Notebook: a nanobody against a winged helix regulator

The target is a winged helix family transcriptional regulator from Chloroflexota, a member of a protein class best known for binding DNA; the chain used here may be only one domain of it. Every structure and every outcome below is a computer model's opinion of the interface, and none has been measured at the bench.

Target sequence: MPAGDLLIDVDAHRVEVRGPSSLPSQTVHLTPTEFGLLQALAEHRGHALTRLEMIEQGLGYSYEGIERTVDSHIRNLRRKLAEAGASADLIETVFGVGYRLAEGGDS

The binder is a nanobody of 117 residues, a single antibody domain that reaches its target mainly through three loops, CDR1, CDR2 and CDR3. Residues are numbered straight along each chain.

Starting design: QVQLVESGGGLVQAGDSLRLSCAASGRTFGILRMGWFRQAPGKERERVASIGLLNGLTDYADSVKGRFTISRDNAKRTLYLQMNTLKPEDTAVYYCAARRTPDDTYWGQGTQVTVSS

Backbone model:
């Protein structure tokens, strides 16, 4: 698993970013909303999701009407992942569509 | 690979309860969603319930809402379906499913649930 990629440990309800070479992975402390958005993006890794799709699949259908706040949560998620060593491009903006969790270095 | 083994099925009477279990083993890291599906003879397989393993969001088919509860014990890597107030129309083979990525959906072999009137 390449450095900077996500390690998602659902059993421990924990997300980590893999460190370089043999260095330890870094834990990322996410809010429930950030976990929810990551659920949606990771479940469809490599595919762009609209903001509405991310709300429906990550946060719940009753969360509509706050699509704009998705951008703020993604900004915070990106910042936390980058602070833990993730690539700045791990979560991509797909203009005209929404967001995508990029394929890591696992190909 | 991921192996899913269902258990807890059987023959019961209408109004009874059953709890299905699905034990996950093998390479289970990164499983993000699990769920239960069912297929009655001559019918298409239908979603019964699912749960997102990071966000805890559950969803249910209308036909089981209020009667069935999906849950997961992360420490045991086991998915449950609590089925209360069973009806003859709940008779089906119940399948556990798990999804890691768009290309990785794993299915169990199924467990029979038969509800007599």
């Amino acid at each position: 698993m390449p450095a900077g990629d996500l390690l998602i440990d659902v059993d421990a309800h924990r997300v980590e970013v893999r460190g370089p070479s043999s260095l330890p992975s870094q834990t990322v402390h996410l809010t429930p909303t950030e976990f929810g958005l990551l659920q949606a993006l990771a479940e469809h890794r490599g595919h762009a999701l609209t903001r509405l799709e991310m709300i429906e699949q990550g946060l719940g259908y009753s969360y509509e009407g706050i699509e704009r706040t998705v951008d703020s949560h993604i900004r915070n998620l990106r910042r936390k992942l980058a602070e833990a060593g993730a690539s700045a491009d791990l979560i991509e903006t797909v203009f005209g569509v929404g967001y995508r969790l990029a394929e890591g270095g696992d190909s | 690979q991921v192996q899913l083994v269902e258990s807890g099925g059987g023959l019961v009477q209408a109004g009874d309860s059953l709890r299905l279990s699905c034990a996950a083993s093998g390479r289970t890291f990164g499983i993000l969603r699990m769920g239960w599906f069912r297929q009655a003879p001559g019918k298409e397989r239908e979603r019964v319930a699912s749960i997102g393993l990071l966000n805890g969001l559950t969803d249910y088919a209308d036909s089981v809402k209020g009667r069935f509860t999906i849950s997961r014990d992360n420490a045991k890597r086991t998915l449950y379906l609590q089925m209360n107030t069973l009806k003859p129309e709940d008779t089906a083979v119940y399948y556990c499913a798990a999804r890691r990525t768009p290309d990785d959906t794993y299915w169990g072999q199924g467990t029979q649930v038969t509800v007599s009137s």

In the model, the nanobody sits on a surface built from target strand residues L6 to D9 and helix residues around F35 to E43, with V10 and D11 beside them. CDR2 lies at the centre. Binder L54 rests against target I8, V10, F35, L38 and Q39, a mostly greasy patch, and its backbone hydrogen-bonds to H13 and Q39. Next to it, L53 covers V10, the N55 side chain hydrogen-bonds to the backbone of Q57 and G58, and L57 touches G58 and L59. In CDR1, L32 contacts I8, A42 and E43, while R33 forms a salt bridge with E43. Two framework arginines, R72 and R77, pair with D11. In CDR3, P102 lies against H44 and H47. The starting design is the first parent sequence.

Trial 1. The candidate carries F29I + L53S, one edit in CDR1 and one in CDR2. It underperforms the parent sequence in silico by a wide margin, and the parent stays. In the parent, F29 has no steady contact with the target, whereas L53 covers V10 and hydrogen-bonds to Q39 through its backbone. The model finds no placement for the candidate that it trusts, so the new contacts are unknown. Both edits shrink a hydrophobic side chain, but the pair was made together and the loss cannot be assigned to either one.

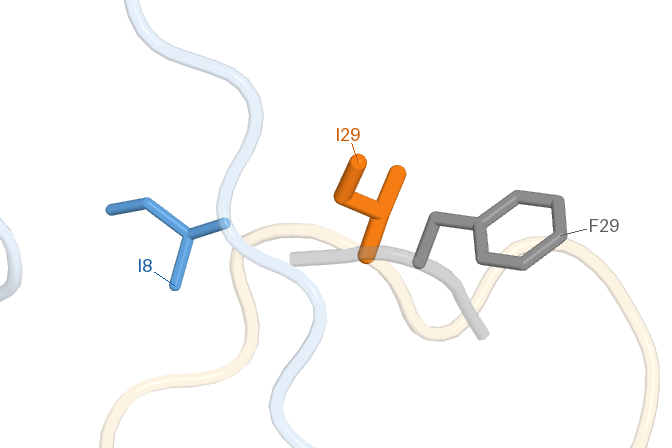
Close-up of F29I laid onto the earlier design's pose, with the old side chain in gray, the new one in orange and target residue I8 in blue. The close-ups each come from a single predicted structure, whose polar contacts are dashed; a bond that most other predictions lack is treated as absent in the text.

Trial 2. The candidate carries L54V, a single edit at the centre of CDR2. Its predicted affinity is far lower, so the parent sequence is unchanged. L54 is the residue that meets I8, V10, F35, L38 and Q39 on the target. With valine there, the modelled complex no longer settles into a reliable arrangement. Valine is just as greasy but shorter, so a likely reason is that it fills this patch less well.

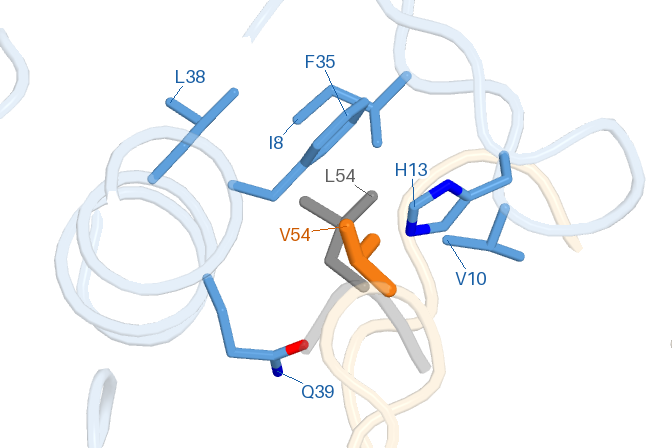
Close-up of L54V laid onto the earlier design's pose, with target residues I8, V10, H13, F35, L38 and Q39.

Trial 3. The candidate carries L53K, which puts a long, positively charged side chain beside V10. It underperforms in silico, again by a large amount, and is set aside. L53 in the parent sequence lies on V10, with its backbone hydrogen-bonded to Q39. No trustworthy pose emerges for K53, so whether either contact survives is unknown. The probable difficulty is lysine's charge and length next to a hydrophobic valine.

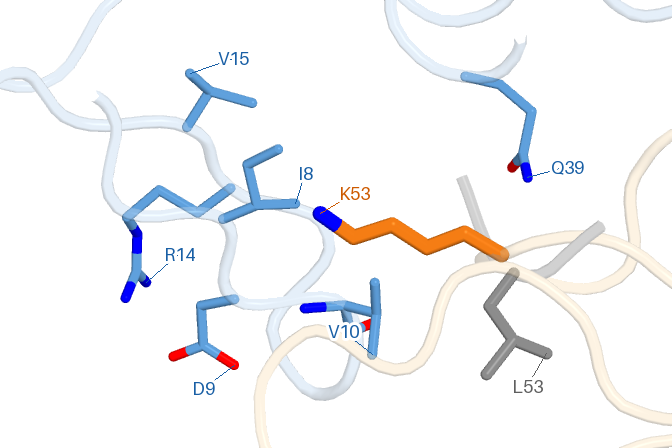
Close-up of L53K laid onto the earlier design's pose, with target residues I8, D9, V10, R14, V15 and Q39.

Trial 4. The candidate carries L54F, swapping the central leucine for a larger, aromatic residue. Predicted affinity is much lower, and the parent sequence carries on. The old leucine touches five target residues, from I8 to Q39; for the phenylalanine, the model offers no dependable position. Since the greasy character is kept, size is the likelier problem. Together with L54V, this suggests that the patch is particular about shape as well as hydrophobicity.

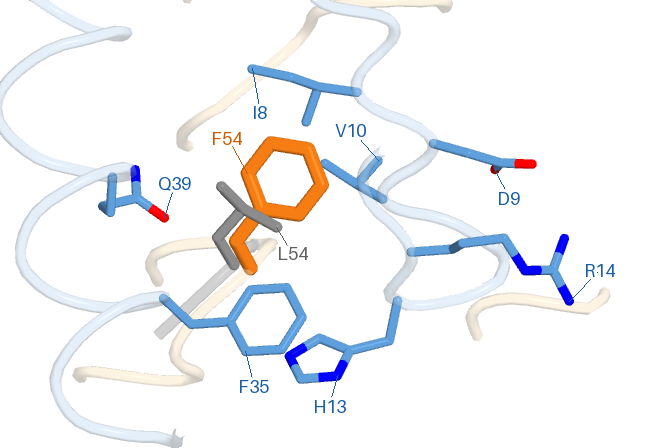
Close-up of L54F laid onto the earlier design's pose, with target residues I8, D9, V10, H13, R14, F35 and Q39.

Trial 5. The candidate carries G30S + L57I, in CDR1 and CDR2. It underperforms the parent sequence in silico, clearly but not drastically, and is not kept. Here the model does give a pose. G30 had only grazed I8, and S30 now shares a backbone-to-backbone hydrogen bond with it. I57 keeps the contacts with G58 and L59 and adds G60. Elsewhere, L54 no longer touches L38, and N55 loses its backbone hydrogen bond to Q39. Those losses at the centre may outweigh the gains at the edge, though the two edits cannot be told apart.

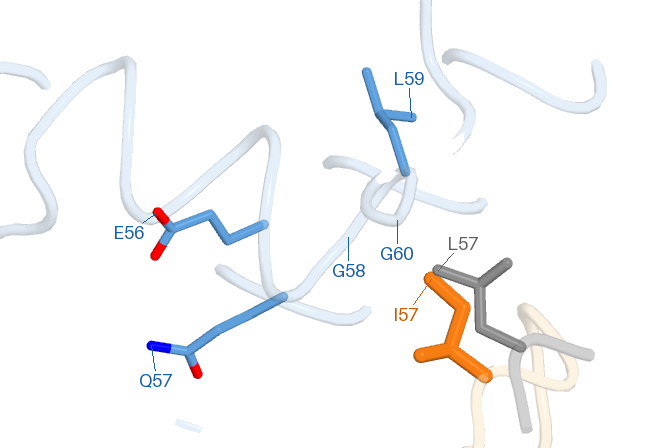
Close-up of L57I, with target residues E56, Q57, G58, L59 and G60.

Trial 6. The candidate carries G30N + P102Q, in CDR1 and CDR3. It outperforms the parent sequence in silico, and both edits are carried forward. Where G30 barely met I8, N30 forms a backbone-to-backbone hydrogen bond with it, and the asparagine side chain adds another to the backbone of I8. At the other site, P102 had rested on H44 and H47; Q102 gives up that packing for a hydrogen bond to H44. The added polar contacts plausibly help, but neither edit can claim the improvement alone.

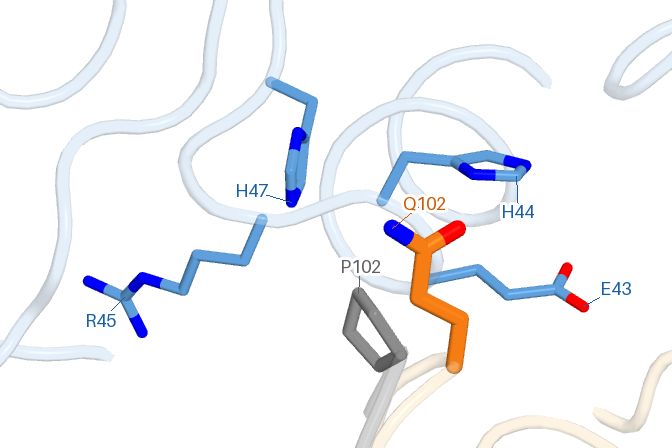
Close-up of P102Q, with target residues E43, H44, R45 and H47.

Trial 7. The candidate carries N55Y, placing a large aromatic residue in CDR2. Predicted affinity is far lower, and the parent sequence with N30 and Q102 remains. N55 hydrogen-bonds to Q39 through its backbone and to the backbone of Q57 and G58 through its side chain. Y55 retains only the bond to G58, while packing on G58, L59 and G60. The N30 side chain gains a hydrogen bond to the backbone of L6, but T28 loses one to D11, and L32 loses both its packing on I8 and its backbone bond to Q39. Tyrosine's bulk is a reasonable suspect, since the disturbance reaches into CDR1.

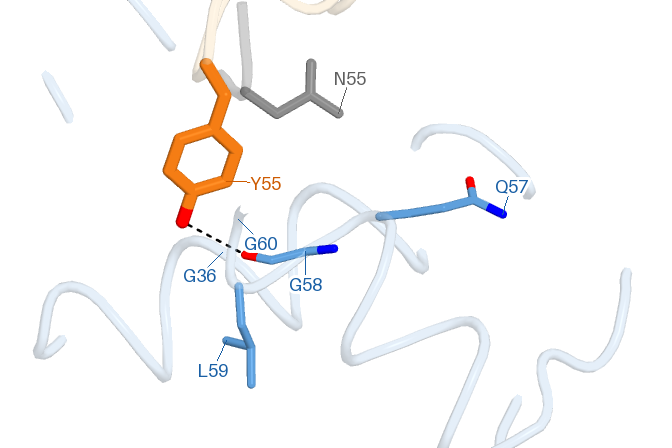
Close-up of N55Y, with the old binder laid onto the new pose and target residues G36, Q57, G58, L59 and G60.

Trial 8. The candidate carries G52Y + T101N, in CDR2 and CDR3. It falls far behind the parent sequence in predicted affinity and goes no further. Both original residues are marginal: G52 just reaches Q39, and T101 only brushes A42, E43 and R45. The model is unsure where either replacement goes. Tyrosine is much larger than glycine and may crowd this spot, but T101N came with it, so the cause stays open.

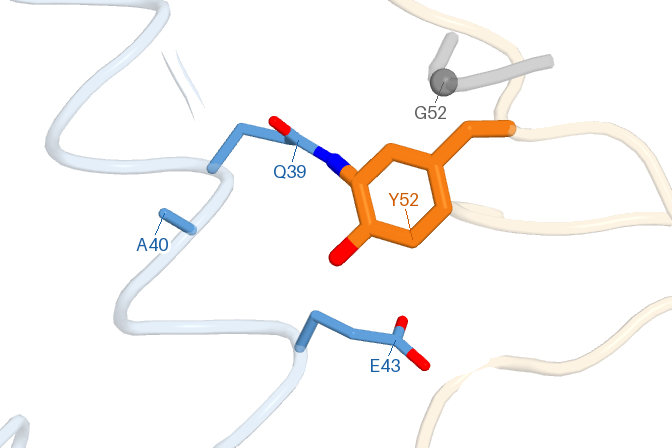
Close-up of G52Y, with target residues Q39, A40 and E43.

Trial 9. The candidate carries L32I, a subtle change of shape in CDR1. It outperforms in silico, and I32 joins the parent sequence. The listed contacts are the same before and after: packing on I8, A42 and E43, plus a backbone hydrogen bond to Q39. They therefore do not explain the higher predicted affinity. What can be said is that a branched hydrophobic residue is accepted here and modelled as better than leucine.

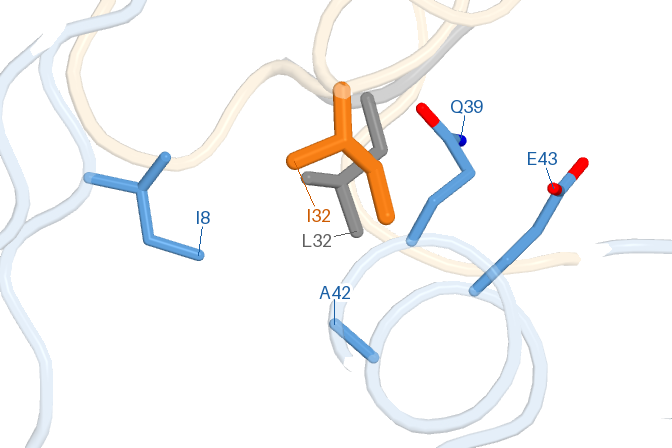
Close-up of L32I, with target residues I8, Q39, A42 and E43.

Trial 10. The candidate carries N55S, which keeps a polar side chain but shortens it. It underperforms in silico by a large margin, leaving the parent sequence as it was. The asparagine side chain bonds to the backbone of both Q57 and G58, and for serine the model reaches no firm pose. Serine may simply be too small to replace those two bonds.

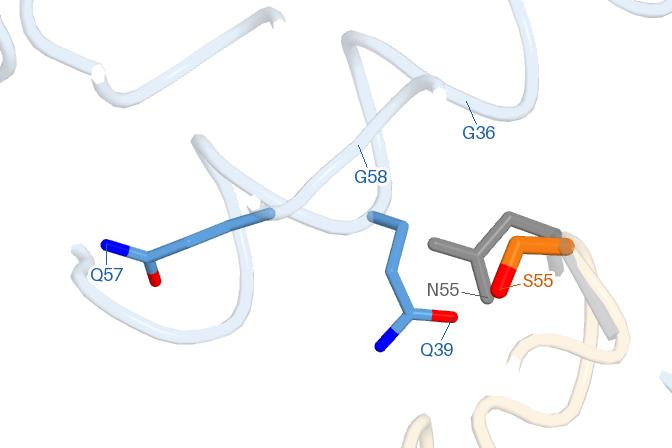
Close-up of N55S laid onto the earlier design's pose, with target residues G36, Q39, Q57 and G58.

Trial 11. The candidate carries F29L + L54R. Predicted affinity drops steeply, and neither edit is kept. In the current parent sequence, F29 lies against D9, and L54 still fills the patch formed by I8, V10, F35, L38 and Q39. The predicted complex loses its definition with both changed. A charged arginine is a poor match for so greasy a patch, which may well contribute, but the share due to F29L is unknown.

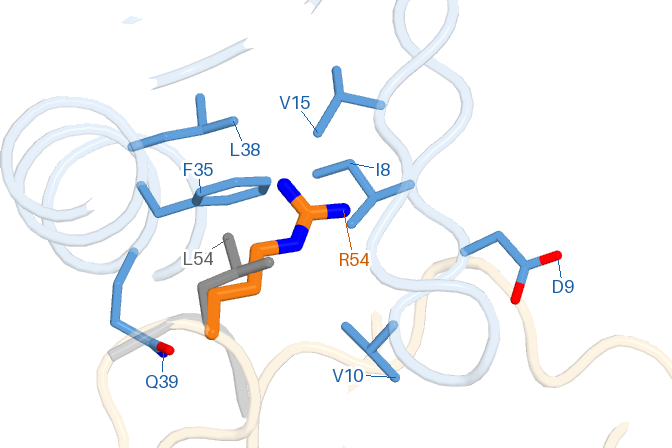
Close-up of L54R laid onto the earlier design's pose, with target residues I8, D9, V10, V15, F35, L38 and Q39.

Trial 12. The candidate carries G52K, adding a positive charge in CDR2. It underperforms the parent sequence heavily in silico and is dropped. The contacts of K52 itself look attractive: a salt bridge with E43 and a side-chain hydrogen bond to the backbone of Q57. The cost appears at I32, which gains packing on Q39 but loses I8, A42 and its backbone hydrogen bond to Q39. The likely lesson is that a new charge pair does not repay a disturbed CDR1, especially as R33 already pairs with E43 in the parent.

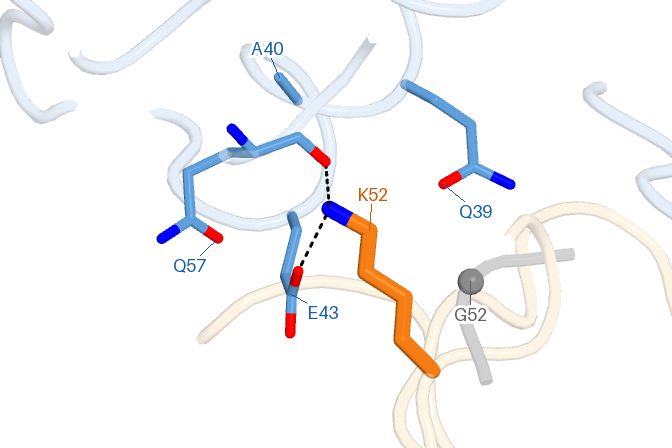
Close-up of G52K, with target residues Q39, A40, E43 and Q57.

Trial 13. The candidate carries N55R, a longer and charged replacement in CDR2. Its predicted affinity is far lower, and N55 stays. As before, the asparagine bonds to the backbone of Q57 and G58 and packs on Q39. The arginine is given no convincing position. Its size and charge probably suit the space poorly. Larger, smaller and charged replacements have now all been tried here, and each is predicted to be much worse.

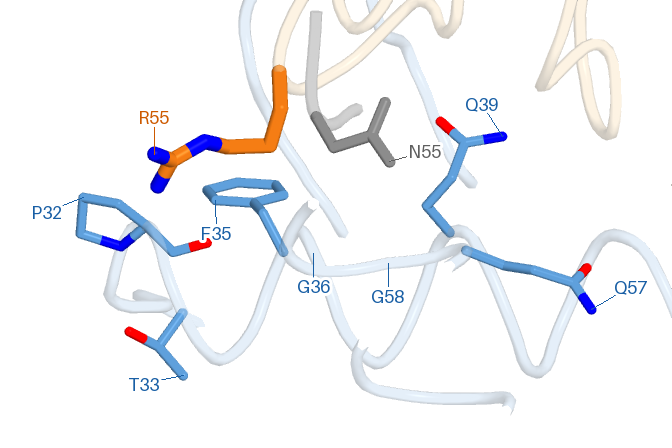
Close-up of N55R laid onto the earlier design's pose, with target residues P32, T33, F35, G36, Q39, Q57 and G58.

Trial 14. The candidate carries N30Y + L54M, in CDR1 and CDR2. It underperforms in silico by a large amount, so the parent sequence holds. N30 was hydrogen-bonding to the backbone of L6 and I8 through its side chain, and L54 was filling the central patch. Neither new residue is placed with confidence. Tyrosine is bulkier than asparagine, and methionine is more flexible than leucine; either could matter, and the pair does not say which.

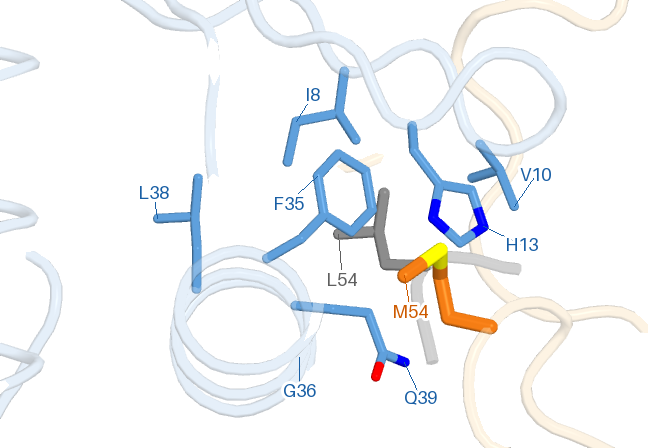
Close-up of L54M, with target residues I8, V10, H13, F35, G36, L38 and Q39.

Trial 15. The candidate carries L53S, with F29 left intact this time. It outperforms the parent sequence in silico, and S53 is carried forward. S53 keeps both the contact with V10 and the backbone hydrogen bond to Q39. Nearby, L54 gains packing on V15 and a backbone bond to H13, and I32 gains Q39 but loses I8. Q102 loses its packing on H44 and a backbone-to-backbone bond with E43. With gains and losses mixed, the contacts give no clear reason. The same edit was part of the poor pair in trial 1, but both its partner and the parent sequence differed there.

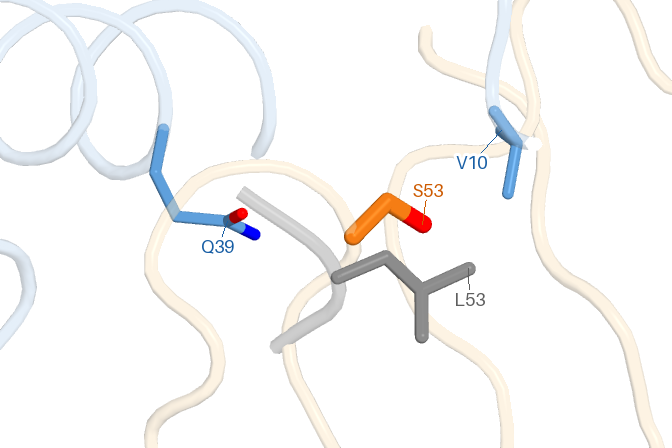
Close-up of L53S, with target residues V10 and Q39.

Trial 16. The candidate carries F29H, replacing one aromatic ring in CDR1 with a smaller, more polar one. Predicted affinity is far lower, and the edit is rejected. F29 now packs on L7 and D9 in the parent sequence, but the model cannot settle on a pose with histidine. The loss of greasy bulk is a plausible reason, and this time no second edit clouds the result.

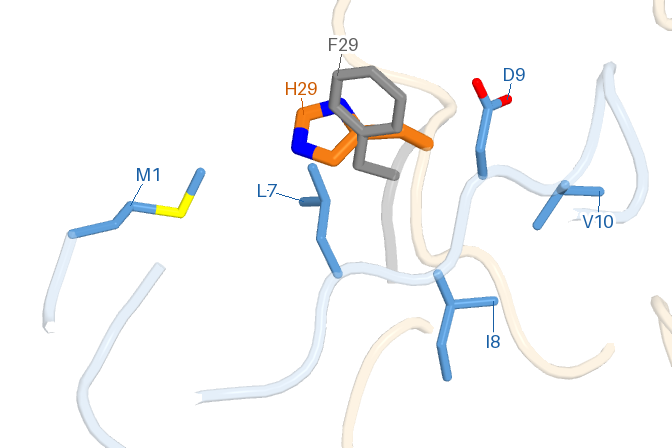
Close-up of F29H laid onto the earlier design's pose, with target residues M1, L7, I8, D9 and V10.

Trial 17. The candidate carries N30I, a hydrophobic replacement in CDR1. It underperforms in silico by a wide margin, and N30 is retained. The asparagine side chain hydrogen-bonds to the backbone of I8, alongside the backbone-to-backbone bond there. Isoleucine's side chain cannot form hydrogen bonds, which probably counts against it, although the pose is too uncertain to show what else changes.

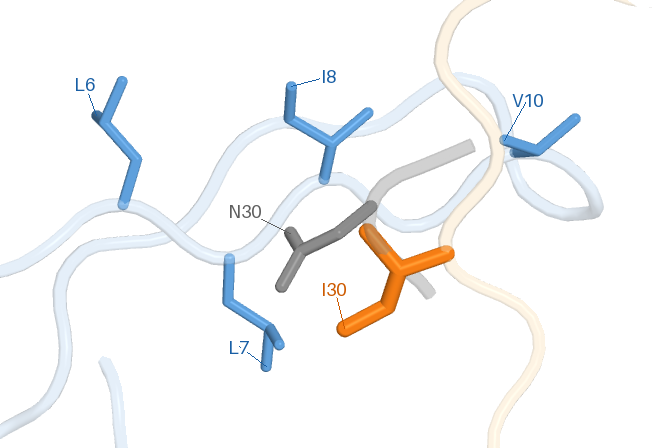
Close-up of N30I laid onto the earlier design's pose, with target residues L6, L7, I8 and V10.

The best design overall is the candidate from trial 15, which carries G30N + L32I + L53S + P102Q relative to the start. Its predicted affinity is far higher than that of the starting design, and its modelled interface is confident.

Final design: QVQLVESGGGLVQAGDSLRLSCAASGRTFNIIRMGWFRQAPGKERERVASIGSLNGLTDYADSVKGRFTISRDNAKRTLYLQMNTLKPEDTAVYYCAARRTQDDTYWGQGTQVTVSS

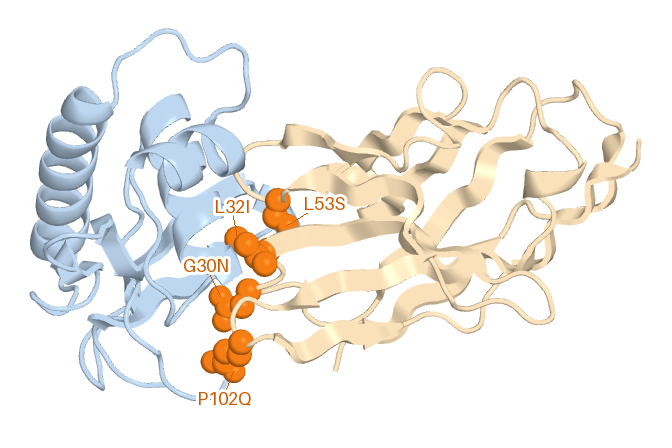
The whole final complex, with the target in pale blue, the binder in pale orange and the side chains that differ from the start as orange spheres.

What this target wants from a binder, as far as the predictions go, is a closely fitted CDR2 supported by CDR1. Position 54 carries the centre and favors leucine: valine and phenylalanine each fare much worse alone, as do arginine and methionine in pairs. Position 55 favors asparagine, whose side chain bonds to the backbone of Q57 and G58; tyrosine, serine and arginine all fall far short. Position 53, beside V10, accepts a small serine in the later parent sequence, while lysine did badly in the starting one.

In CDR1, position 29 favors phenylalanine. Histidine alone is much worse, and isoleucine and leucine failed in pairs. Position 30 favors asparagine, which bonds to the backbone of I8, though its benefit was seen only together with P102Q; isoleucine alone is far worse. Position 32 wants a hydrophobic residue, with isoleucine predicted to be better than leucine.

Positive charge appears useful where the target is acidic: R33 and R99 pair with E43, and R72 and R77 with D11. None of these arginines was varied, so their importance is inferred from contacts alone. The predictions advise against adding lysine at position 52, even though it finds a partner in E43. Tyrosine there also did badly, but only alongside T101N. The broader advice is to protect the fit around L54 and N55 first, and to judge any new contact by what it disturbs nearby.